Side-chain changes in a nanobody modelled against a Flavihumibacter LytTR-type domain

The target, from an HTH LytTR-type domain-containing protein of an unclassified Flavihumibacter, had the sequence: MVTEELLIRNGKKWVVVPQTQIKYIVSENKLCKVVTATHEYLLSTPLQVLEADLPGHVFIKVHRSCIVAWSSITAITDSAIFIDKLELPVSRKILMDIKNRYQKKYY

The starting binder, a nanobody of 119 residues, had the sequence: QVQLVESGGGLVQAGGSLRLSCTASGRTDGIIQNAWFRQAPGKEREFLATVGVLSGITYYMDSVKGRFTISRDKGKNTVYLQMDSLKPEDTAVYYCTALRFASSMTRYWGQGTQVTVSS

In the starting model, the site spanned three stretches of the target: strand residues V26 to E28, the region from H63 to C66, and the region from F82 to P89, where K85 sat in a loop just before a strand. The binder's CDR3 met all three, while CDR1, CDR2 and framework residue F47 gathered along the last. Numbering is sequential along each chain and follows no antibody scheme.

All structures were computed, and every outcome reflects a prediction about the interface rather than a measured affinity. Each mutant of the binder was compared with the template, meaning the best design up to that point.

The first mutant, G52->P in CDR2, gave a gain in predicted affinity. The glycine had only grazed target E87, whereas the proline ring rested against it. Proline also restricts the backbone, so it may have steadied the loop as well as adding surface. Binder I57 lost its contact with target F82, and binder M105 its contact with target L86, but the mutant still became the template.

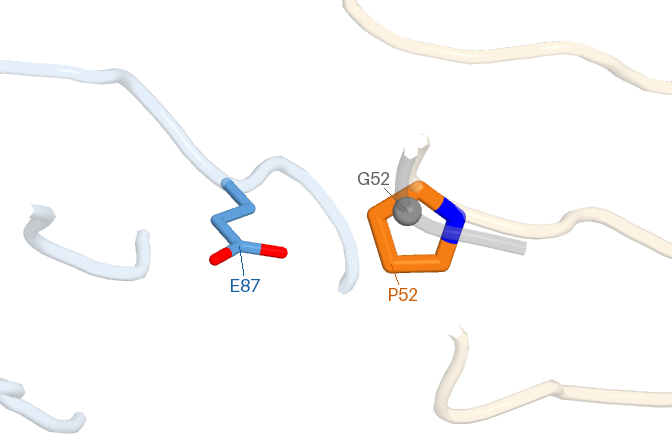
G52->P beside target E87, with the old side chain in gray, the new one in orange and target residues in blue. In every panel, a dashed line is a polar contact in that particular model; only those that persist from model to model count as bonds in the text.

With I32->F in CDR1 and L54->W in CDR2, the binder was predicted to bind much less readily. Both original side chains had lain against target P89, and L54 also against target E87. The mutant could not be placed reliably on the target. Two aromatic rings may have crowded the space around P89, although neither mutation could be blamed separately.

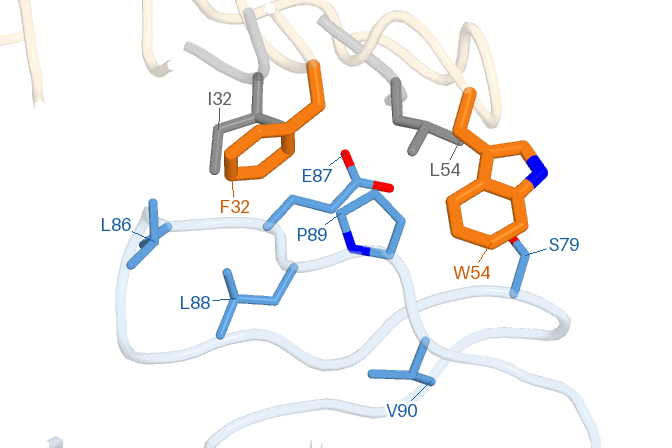
I32->F and L54->W near target E87, L88 and P89.

F101->M in CDR3 left predicted affinity about as it was. The phenylalanine had contacted target H63, C66, L88 and P89. Methionine kept H63 and P89, while binder M105 regained target L86. A flexible nonpolar chain apparently served about as well as the ring, and the template stayed unchanged.

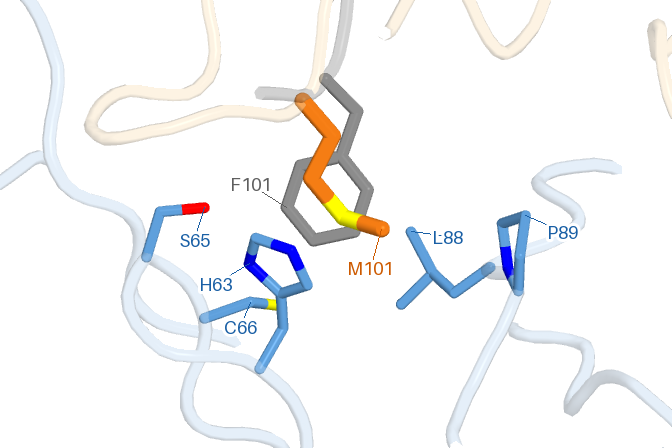
F101->M among target H63, C66, L88 and P89.

Predicted affinity after I32->K stood far below that of the template. Isoleucine had offered a branched hydrocarbon surface to target P89, and with lysine no dependable binding arrangement emerged. As this mutation came alone, it showed that position 32 was sensitive, probably because a long, charged side chain is a poor partner for a proline ring.

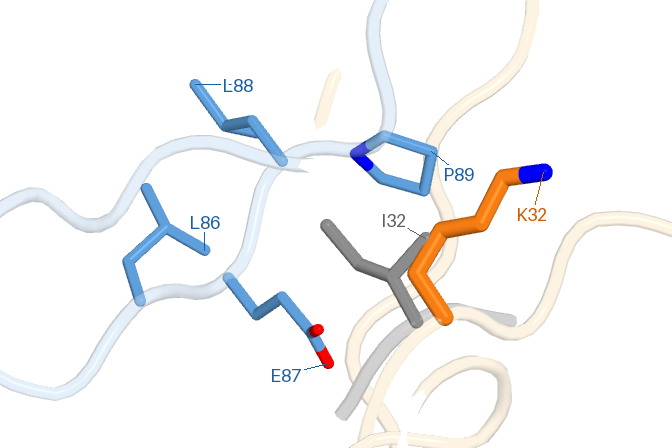
I32->K near target L86 to P89.

Together, I32->N, F101->H and A102->T made the binder a far worse partner in the prediction. In the template, I32 and F101 both met target P89, and the backbone of A102 in CDR3 formed a hydrogen bond with target S65. The mutant's position was unresolved. Making both neighbors of P89 more polar plausibly weakened that patch, but threonine may also have disturbed the loop.

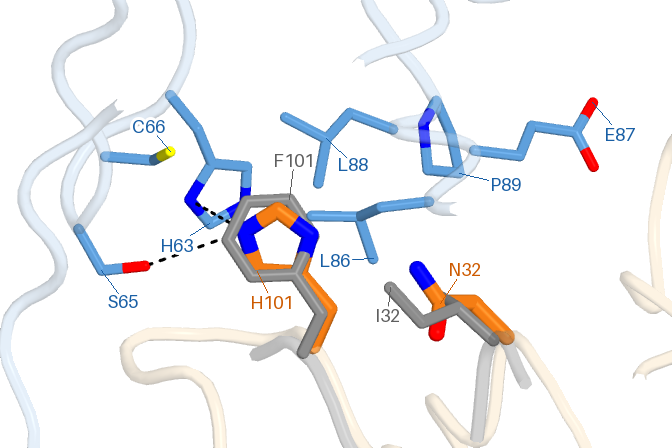
F101->H and I32->N near target H63, C66, L88 and P89.

The pair S55->Y in CDR2 and T106->N in CDR3 brought a large loss of predicted affinity. S55 had been hydrogen bonded to target E87 through both backbone and side chain, while T106 only brushed target E28 and N29. No trustworthy complex was obtained. Tyrosine holds its hydroxyl much farther out than serine, making it the likelier cause, though the two were not separated.

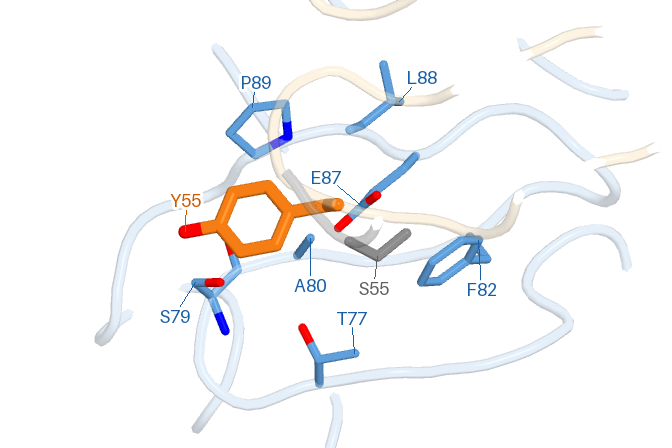
S55->Y, with the mutant laid onto the template's pose, near target F82, E87 and P89.

Carrying S55->V, F101->H and S104->Q, the binder was expected to bind far less readily. Valine removed the hydroxyl that had served target E87, histidine added polarity beside target C66 and L88, and glutamine lengthened a small CDR3 residue that had sat against target S27 and E28. Any of these might have mattered, and the modelled complex was too uncertain to distinguish them.

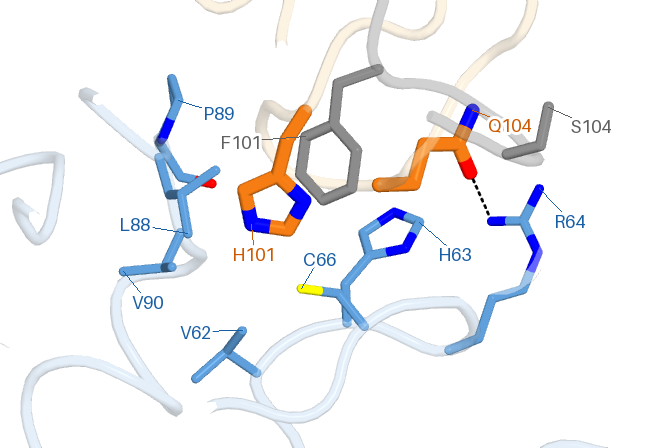
F101->H and S104->Q near target H63, R64, C66 and L88.

The CDR3 mutations S104->T, M105->I and T106->Y weakened predicted affinity. M105 had lain against target V26 and shared a backbone-to-backbone hydrogen bond with target S27, with S104 alongside and T106 at the fringe. The mutant found no well-defined position. Threonine and isoleucine branch close to the backbone and may have hindered this close approach, although the tyrosine could also have contributed.

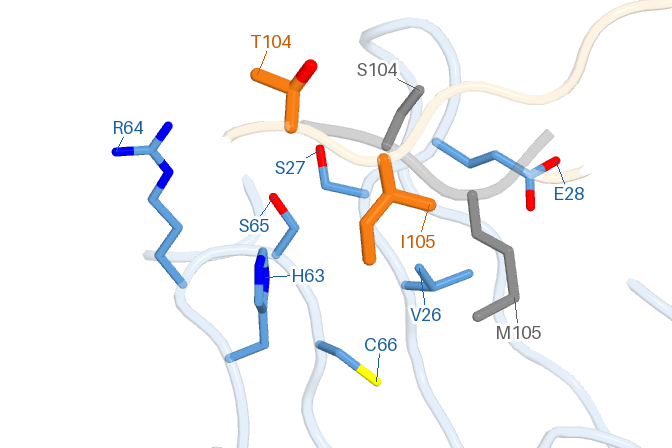
M105->I and S104->T near target V26, S27 and E28.

After I32->Y and S103->H, computed affinity fell far short of the template's. I32 had met target P89, and the backbone of S103 in CDR3 had been hydrogen bonded to target S65. With larger rings at both positions, the docking was unreliable. The result fitted a preference for a compact aliphatic residue at 32, without isolating it.

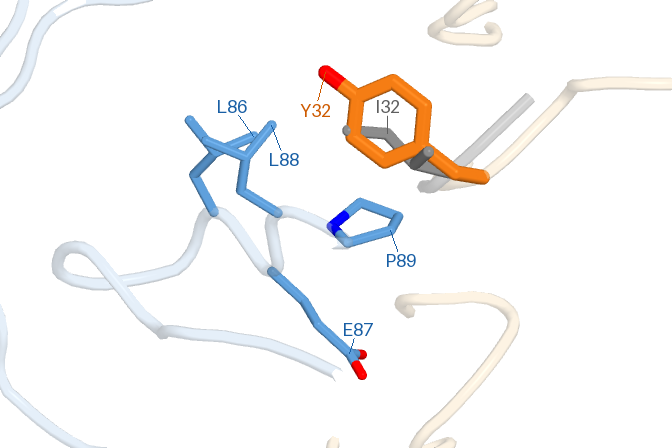
I32->Y near target L86 to P89.

The combination L54->V, Y59->W and M105->F made modelled binding far worse. It shortened the leucine that reached target E87 and P89, enlarged the CDR2 ring against target K85, and put a rigid ring in place of the methionine at target V26. No credible arrangement was found. All three replacements were hydrophobic, suggesting that shape mattered as well as nonpolar character.

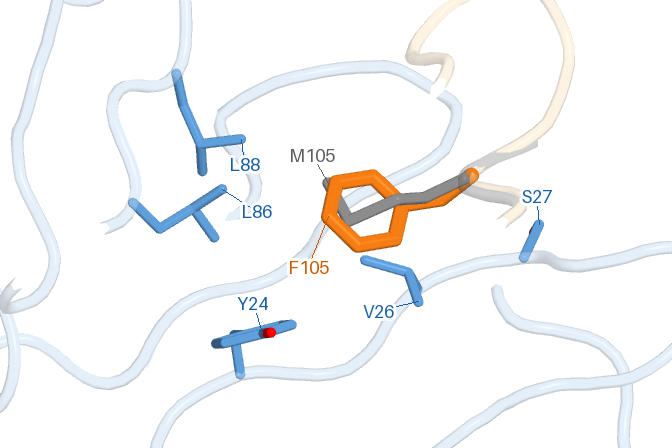
M105->F near target Y24, V26, S27 and L86.

The mutant with Q33->N and L54->Y showed a large predicted loss. In this template, Q33 in CDR1 only skimmed target K85 and L86, while L54 lay against target E87 and P89. Asparagine shortened the reach of the amide, and tyrosine added bulk at 54. The mutant's placement was doubtful, so the contacts could not assign a cause.

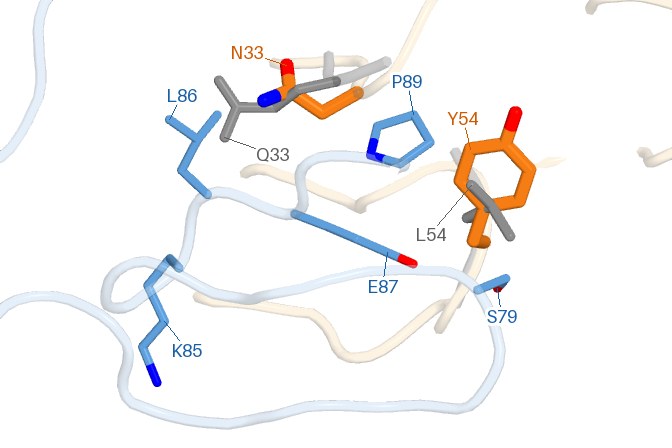
L54->Y and Q33->N near target K85, L86, E87 and P89.

With M105->Y alone, the binder was predicted to bind less readily. Tyrosine still contacted target V26, but the backbone hydrogen bond with target S27 disappeared. Binder A102 also lost its hydrogen bond to target S65, and binder S104 its contact with target S27. The ring seemed to fit only at the cost of displacing the neighboring CDR3 backbone.

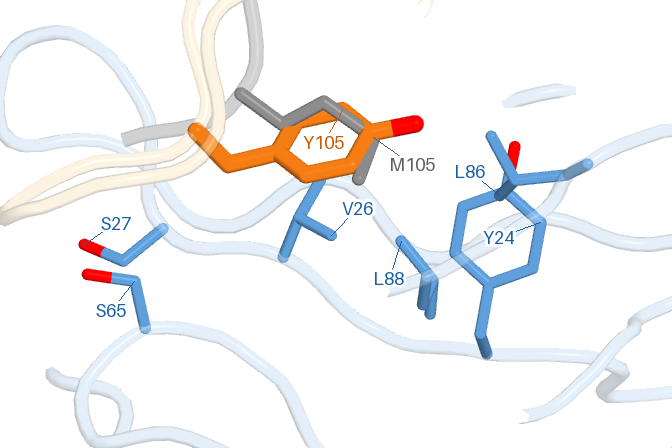
M105->Y near target V26, S27, S65 and L86.

Combining P52->G, F101->M and M105->I greatly weakened predicted affinity, and left no reliable model of the complex. The reversion removed the proline against target E87, methionine replaced the ring beside target H63, and isoleucine altered the residue at target V26. Since F101->M alone had been neutral, the other two were more plausible causes, though the mutations may have interacted.

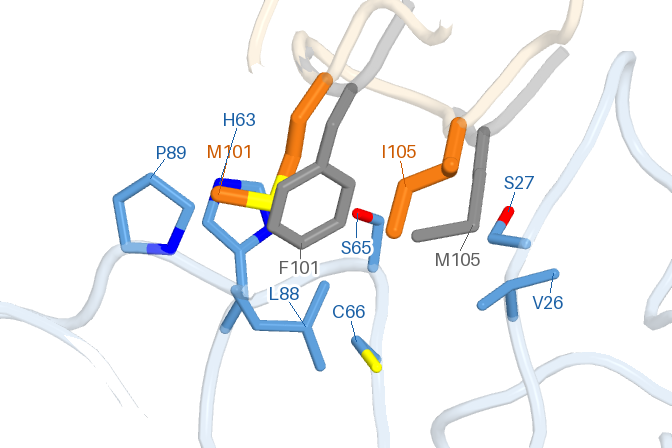
M105->I and F101->M near target V26, S27, H63 and P89.

Predicted affinity after Y59->F and S103->D stood above that of the template. Phenylalanine kept the contact with target K85, so the tyrosine hydroxyl appeared dispensable. Aspartate retained the backbone hydrogen bond to target S65 and added a salt bridge with target R64. That pairing of opposite charges was the likeliest source of the gain, although neither mutation was tested alone. Both entered the template.

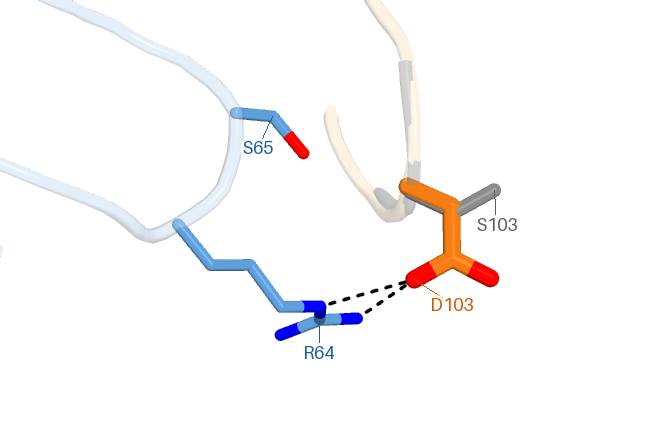
S103->D beside target R64 and S65.

Q33->R, S55->T and D103->S together made predicted binding far worse. Arginine brought a positive charge near target K85, threonine added a methyl group to the residue bonded to target E87, and serine gave up the charge that paired with target R64. The complex could not be modelled with confidence. The reversion alone seemed an insufficient explanation, since earlier templates had docked with serine at 103.

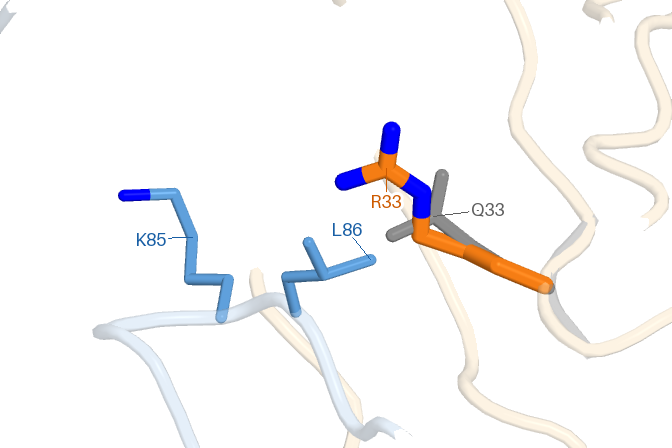
Q33->R, with the mutant laid onto the template's pose, near target K85 and L86.

The CDR3 mutant F101->M, A102->G and R107->Q gave a large gain in predicted affinity. Methionine contacted target H63 and P89, where phenylalanine had met H63, C66 and L88 in this template. Glycine kept the backbone hydrogen bond to target S65, and neither arginine nor glutamine at 107 held a steady contact. Elsewhere, binder Q33 gained hydrogen bonds to the backbone of target K85 and E87 and settled against target L86. Binder D103 lost its bond to target S65, and binder S104 its contact with target S27.

Glycine may have let the loop reseat itself, and removing arginine may have eased repulsion from the basic residues of the site. No single mutation could be credited, particularly as F101->M had earlier been neutral. All three were carried forward.

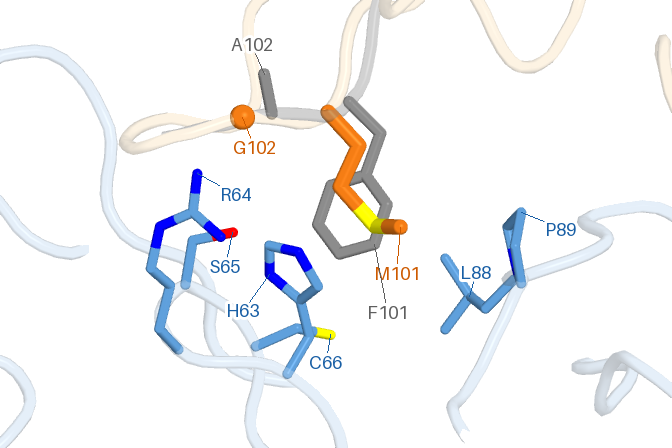
F101->M and A102->G near target H63, S65, C66 and P89.

With F59->R, the binder was predicted to bind much less readily. Arginine still lay against target K85, but now placed one positive charge close to another. Binder Q33 lost its hydrogen bonds to the backbone of target K85 and E87, along with its contact with target L86. Repulsion probably unsettled this whole edge of the interface, and the template was kept.

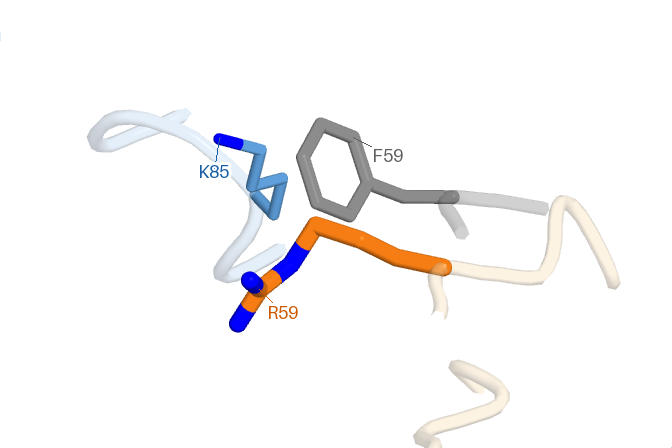
F59->R beside target K85.

The best design overall carried G52->P, Y59->F, F101->M, A102->G, S103->D and R107->Q. It was predicted to bind far better than the starting nanobody, and its interface was modelled with confidence.

Its sequence was: QVQLVESGGGLVQAGGSLRLSCTASGRTDGIIQNAWFRQAPGKEREFLATVPVLSGITFYMDSVKGRFTISRDKGKNTVYLQMDSLKPEDTAVYYCTALRMGDSMTQYWGQGTQVTVSS

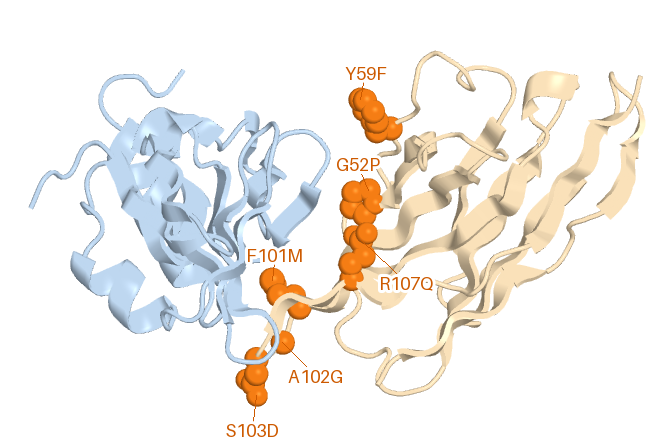
The whole final complex, with the target in pale blue, the binder in pale orange and the side chains that differ from the start as orange spheres.

Along target K85 to P89, the predictions favored aliphatic binder residues at 32 and 54 against P89, proline at 52 and serine at 55 against E87, and glutamine at 33 reaching the target backbone. Target K85 was best met by an uncharged ring at binder position 59, supported by binder F47 and T50. In CDR3, they favored methionine or phenylalanine at 101 against target H63, glycine at 102 beside target S65, and aspartate at 103 opposite target R64. They also favored a small residue at 104 and a flexible methionine at 105, covering target V26, C66 and L88 while its backbone paired with target S27. The clearest things to avoid were lysine at binder position 32, arginine at 59 and tyrosine at 105. Aromatic rings at 32 or 54, histidine at 101 and replacements of S55 also fared poorly, but were seen only in combination with other mutations.